The target is an ABM domain-containing protein from Mycobacteriales.

Target sequence: MAAIVWLTGVARQWTATGRPPHAHAAGKALPREEGSMFLQVFQGKVADEDGLRRCMDRWSEELRPGADGYLGSTCGLSDDGTFLCMVRFESEDAARRNSSRPEQGEWWAECERCFEGPVTFMDCPDVTMWLDGGSDDAGFVQVLEGHTTDAHRMRELLTQNGSRLHEVRPEIIGGTFGTYGEDGYIEAVYFRSEAEAREHEKMEVPDDLRELMQEEERIMGKVTYYDLHNPMMISAGTSGMGESR

Starting minibinder sequence: MSYEDLSQAEKDFIWRLIDEFDEFALGDDLEGAYEVYRELRDYLLETGSNNEFLWFIYREMRRYLAEAYAEEQ

All structures and effects described here come from computational prediction and may not reflect real binding.

The first mutant, p.Leu26Ala, shortens a helix 1 side chain that has no stable contact with the target. Predicted binding is essentially unchanged from the starting design, which remains the reference. Ala26 also makes no lasting contact, suggesting that bulk here contributes little.

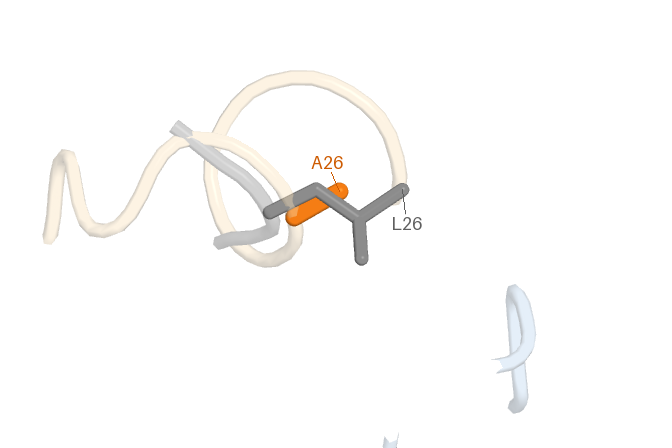
The p.Leu26Ala site, with no target residue near enough to draw; close-ups show the old side chain in gray, the new in orange and target residues in blue. Only one of the repeated predictions is pictured each time, with dashes for its possible hydrogen bonds; a bond that most other predictions lack is treated as absent in the text.

In helix 2, p.Leu45Arg replaces a leucine lying against target Ala109, Glu110 and Arg113. With this replacement, the binder is expected to fall far short of the reference, so Leu45 stays. Arg45 cannot be placed with confidence. A long cation near target Arg113 may be a poor substitute for compact hydrophobic packing.

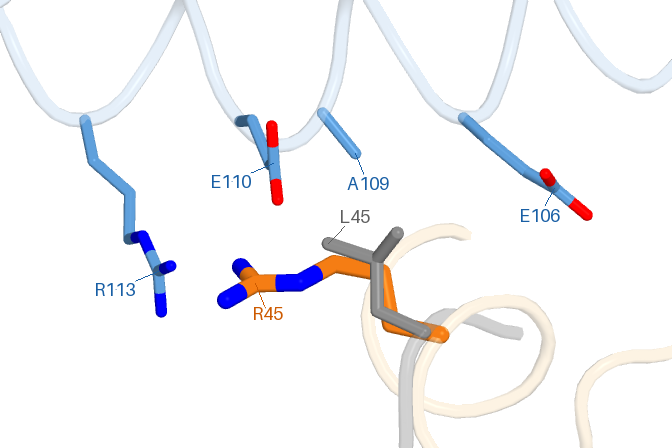
p.Leu45Arg with target Glu106, Ala109, Glu110 and Arg113.

The replacement p.Glu67His alters a helix 3 residue that only grazes target Ala2 and Ala3. This form is predicted to grip the target more tightly and becomes the reference. His67 has no persistent target contact, so the contacts leave the gain unexplained.

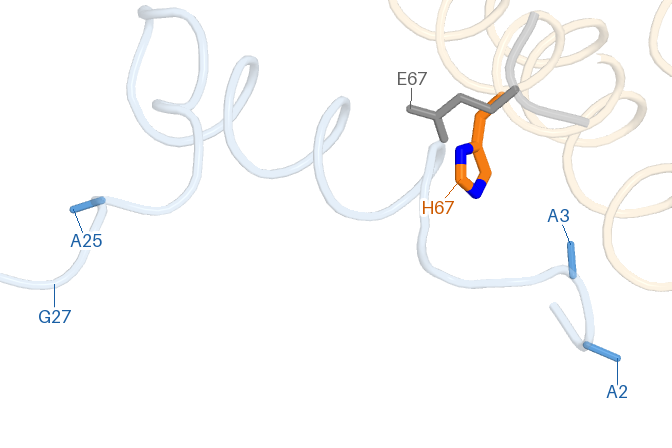
p.Glu67His with target Ala2, Ala3, Ala25 and Gly27.

One position earlier, p.Ala66Gly removes the methyl group of an alanine resting on target Phe121. The mutant performs far better than the reference in the model and is carried forward. Gly66 forms a backbone-to-backbone hydrogen bond with Phe121, binder Arg62 and His67 now pack against that residue, and binder Tyr58 gains a hydrogen bond to target Glu112. Losing the methyl probably lets helix 3 settle closer to the target strand.

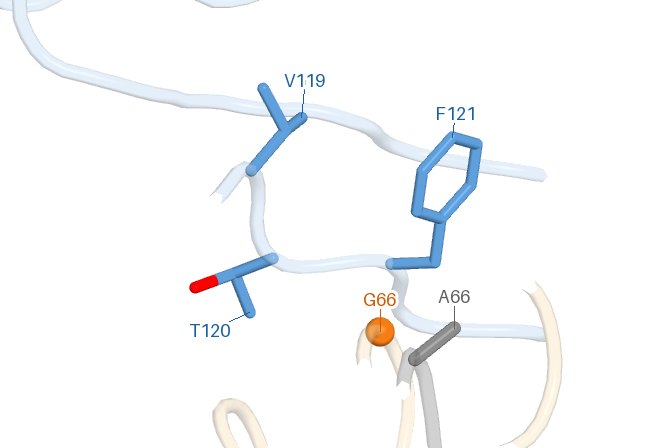
p.Ala66Gly with target Val119, Thr120 and Phe121.

The p.Arg41Leu mutant changes a helix 2 arginine that contacts target Ala109 and forms a salt bridge with Glu112, close to the like charge of Arg113. The computed complex is much less stable, and Arg41 is retained. Leu41 keeps only the Ala109 contact. The salt bridge apparently outweighs any repulsion from Arg113.

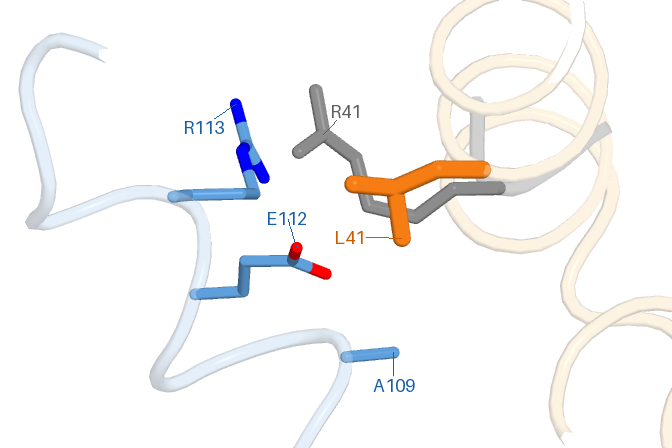
p.Arg41Leu with target Ala109, Glu112 and Arg113.

In helix 3, p.Tyr58Val replaces a tyrosine that packs against target Ala109 and hydrogen-bonds to Glu112. In silico, affinity declines sharply, and the reference stands. Val58 makes no sustained contact, although binder Ile57 picks up target Ala11. Valine is probably too short to reach the target helix, and it has no hydroxyl to offer Glu112.

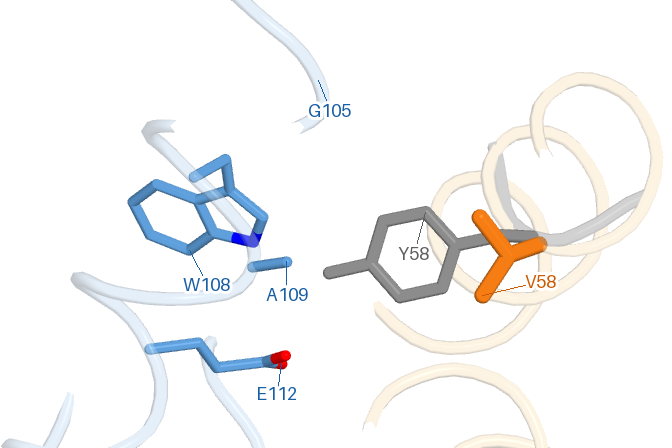
p.Tyr58Val with target Gly105, Trp108, Ala109 and Glu112.

The replacement p.Glu52Trp enlarges a helix 3 residue lying against target Trp14. Its predicted effect is to reduce binding, and it is not kept. Trp52 contacts the same residue and finds no additional partner. The contacts do not account for the loss, but a second aromatic ring evidently brings no advantage.

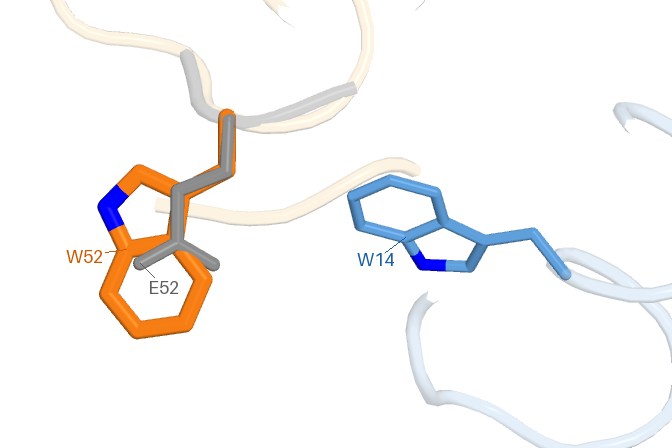
p.Glu52Trp with target Trp14.

The next mutant combines p.Arg59Glu in helix 3 with p.Gln73Leu at the C-terminus. Arg59 only brushes target Ser99 and Ser100, while Gln73 lies loosely by target Gln43, Thr120, Met122, Glu145, His147 and Tyr180. With both included, the binder is expected to outbind the reference, which it replaces. Glu59 packs against and hydrogen-bonds to Ser99, and Leu73 rests on Met122 and Glu145. Binder Tyr37 also gains a hydrogen bond to target Trp108, and binder Tyr58 reaches target Gly105. Both replacements turn marginal contacts into defined ones, which may explain the gain, but their contributions cannot be separated.

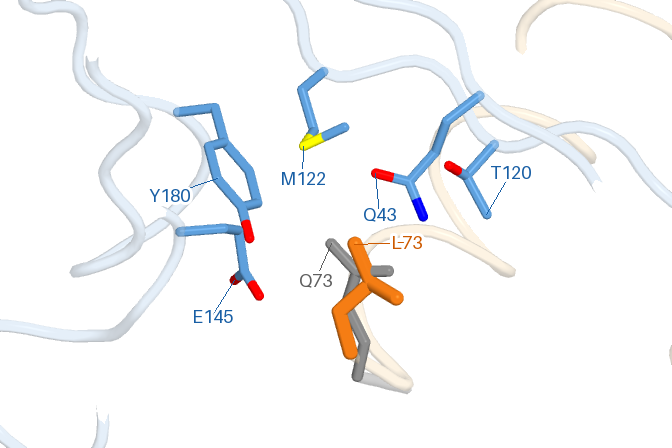
p.Gln73Leu with target Gln43, Thr120, Met122, Glu145 and Tyr180.

Another pair, p.Glu59Phe and p.His67Ala, alters the glutamate bonded to target Ser99 and a histidine that by now packs on target Phe121 and Asp123 and hydrogen-bonds to the latter. This form is modelled to hold the target far less tightly and is set aside. Phe59 contacts target Ser99, Gln104 and Gly105 without a hydrogen bond, and Ala67 scarcely reaches Phe121. Binder Leu45 and Tyr58 lose touch with target Glu110 and Gly105, respectively. Either lost hydrogen bond could contribute to the decline.

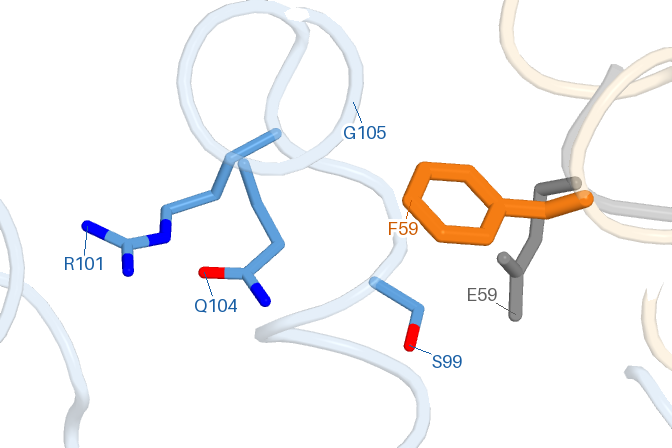
p.Glu59Phe with target Ser99, Arg101, Gln104 and Gly105.

The p.Tyr58Asn mutant replaces the tyrosine that now spans target Gly105, Trp108 and Ala109 while bonding to Glu112. It is predicted to perform worse than the reference, so Tyr58 stays. Asn58 has no stable contact, binder Tyr37 loses its bond to target Trp108, and binder Leu73 trades target Glu145 for Thr120. With both valine and asparagine falling short, this position appears to need tyrosine's reach, which polarity alone cannot supply.

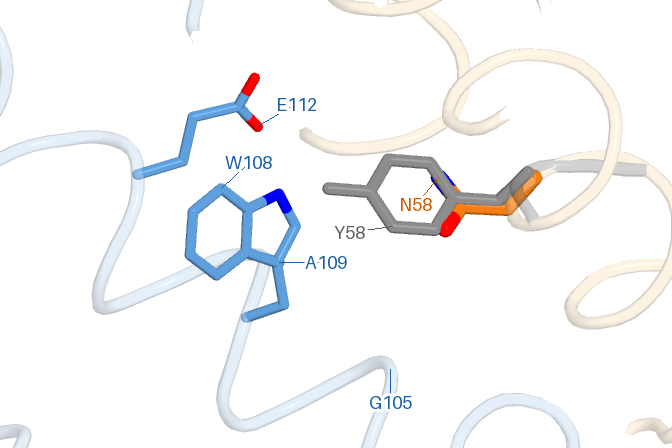
p.Tyr58Asn with target Gly105, Trp108, Ala109 and Glu112.

Two helix 3 replacements, p.Arg62His and p.Ala70Asn, come together. Arg62 lies against target Trp108 and Phe121, whereas Ala70 only skims target Thr120, Phe121, Met122 and Tyr180. The resulting complex is expected to be much less stable, and neither is adopted. His62 keeps both aromatic contacts and hydrogen-bonds to Trp108, while Asn70 bonds to the Phe121 backbone and packs on Met122 and Tyr180. However, three binder contacts disappear: the Tyr37 bond to target Trp108, the Glu59 bond to target Ser99 and Tyr58 packing on target Gly105. The new bonds may come at the expense of the wider fit, though neither replacement can be singled out.

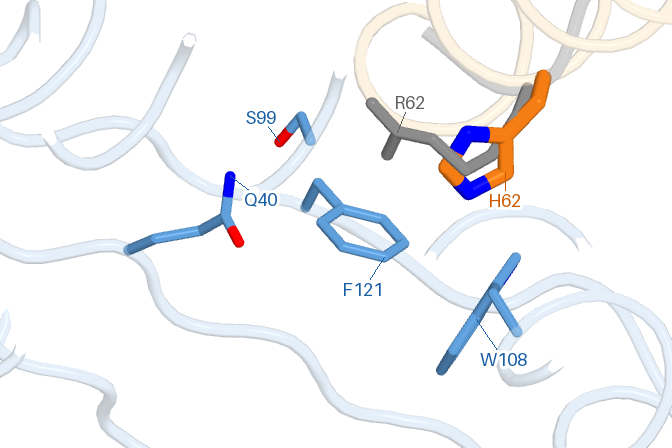
p.Arg62His with target Gln40, Ser99, Trp108 and Phe121.

The pair p.Glu60Ile and p.His67Glu changes a helix 3 glutamate touching target Leu7 and the histidine engaging target Phe121 and Asp123. Computed affinity is on a par with the reference, which is kept. Ile60 still contacts Leu7, while Glu67 loses the histidine's contacts and sits near the like charge of Asp123. Either those contacts matter little or Ile60 compensates for them.

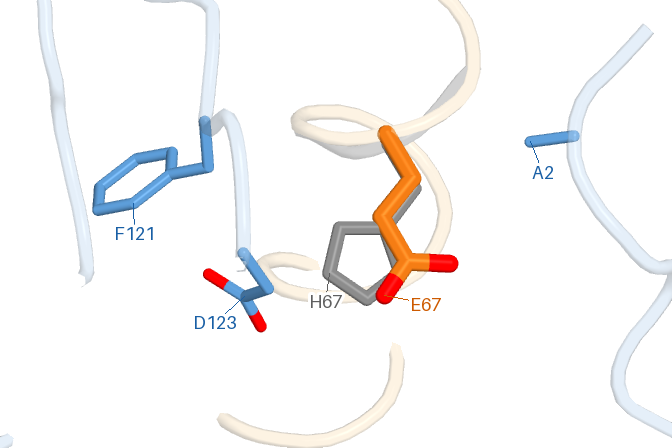
p.His67Glu with target Ala2, Phe121 and Asp123.

The replacement p.Asp28Asn neutralizes a loop residue in marginal contact with target Met1. It does essentially nothing to predicted binding and is not carried forward. Asn28 has no lasting target contact, consistent with a peripheral position.

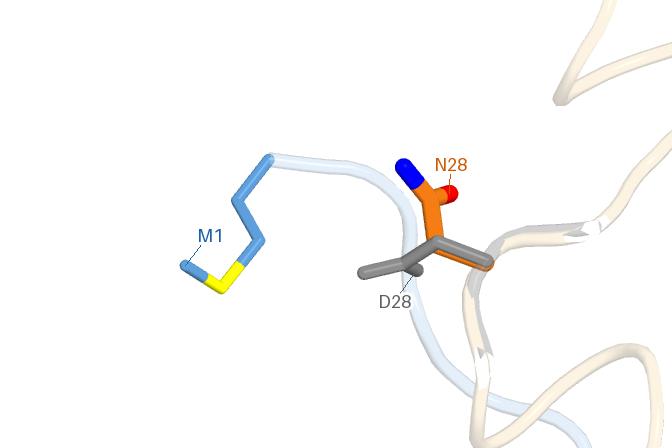
p.Asp28Asn with target Met1.

The p.Glu59Leu mutant changes only the glutamate that packs against and bonds to target Ser99. It is expected to underperform the reference by a wide margin, so Glu59 stays. Leu59 contacts target Gly105 instead, binder Tyr58 loses that same residue, and binder Leu73 loses target Glu145. Like phenylalanine, leucine cannot form a side-chain hydrogen bond with Ser99, and it may also displace Tyr58.

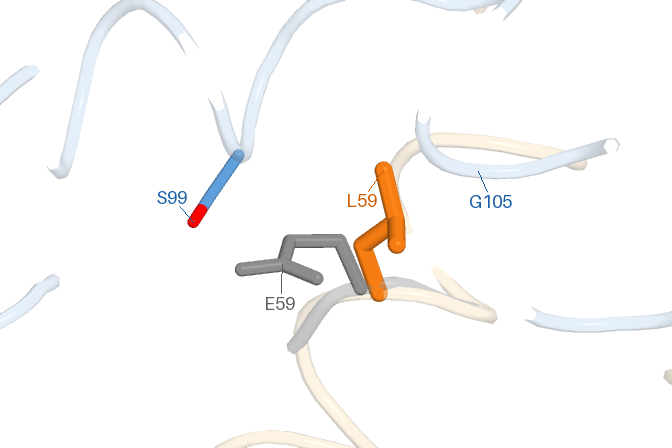
p.Glu59Leu with target Ser99 and Gly105.

In helix 1, p.Phe21Arg replaces a ring resting on target Leu7. This form is predicted to grip about as tightly as the reference, which is unchanged. Arg21 preserves the Leu7 contact and hydrogen-bonds to the backbone of target Val5, while binder Leu73 loses target Glu145. The aliphatic part of arginine can probably stand in for the ring.

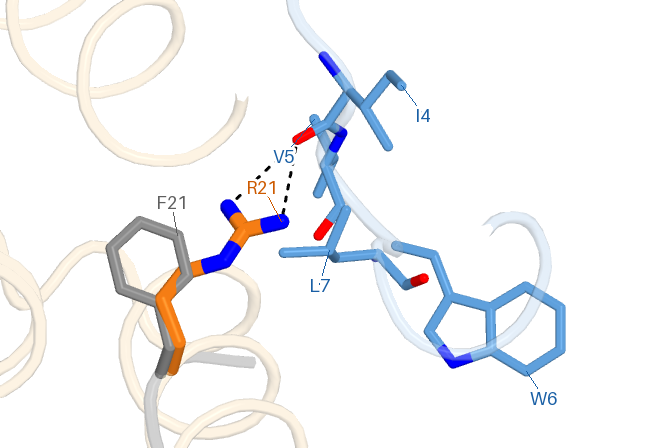
p.Phe21Arg with target Ile4, Val5, Trp6 and Leu7.

The replacement p.Glu60His alters the helix 3 glutamate beside target Leu7. In the model it performs on a par with the reference and is not adopted. His60 maintains the Leu7 contact, and binder Leu73 again loses target Glu145. Together with the isoleucine mutant, this suggests that position 60 accepts varied chemistry.

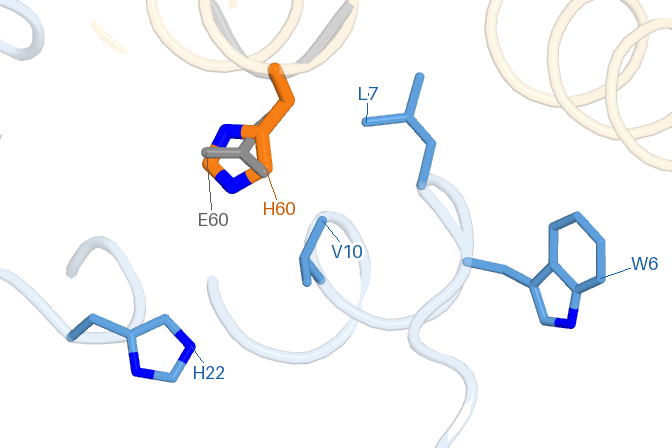
p.Glu60His with target Trp6, Leu7, Val10 and His22.

The best design carries p.Arg59Glu, p.Ala66Gly, p.Glu67His and p.Gln73Leu. It is predicted to bind far better than the starting design, with a confidently modelled interface.

Final sequence: MSYEDLSQAEKDFIWRLIDEFDEFALGDDLEGAYEVYRELRDYLLETGSNNEFLWFIYEEMRRYLGHAYAEEL

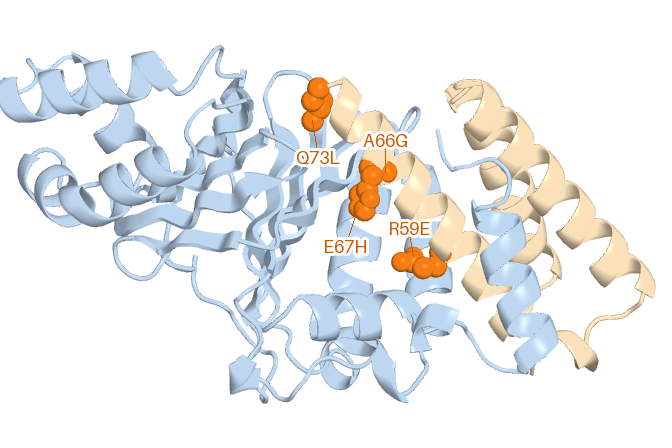
The final complex, with the target in pale blue, the binder in pale orange and side chains that differ from the start as orange spheres.

The predictions favor a binder that covers the target helix around Ala109 with a hydrophobic Leu45, a cationic Arg41 paired with target Glu112, and a long aromatic Tyr58 bonded to that same glutamate. They also favor glycine at binder position 66, where the backbone meets target Phe121, and glutamate at 59 to bond with target Ser99. His67 and Leu73 accompany predicted gains, but the need for each is less certain. Binder Trp15, Ile18, Asp22, Phe53 and Phe56 engage the target stretch from Leu7 to Thr15, although none was varied. Binder positions 21, 26, 28 and 60 tolerate the replacements tried. The predictions argue against arginine at 45, leucine at 41, short side chains at 58, hydrophobic ones at 59, tryptophan at 52, and His62 combined with Asn70.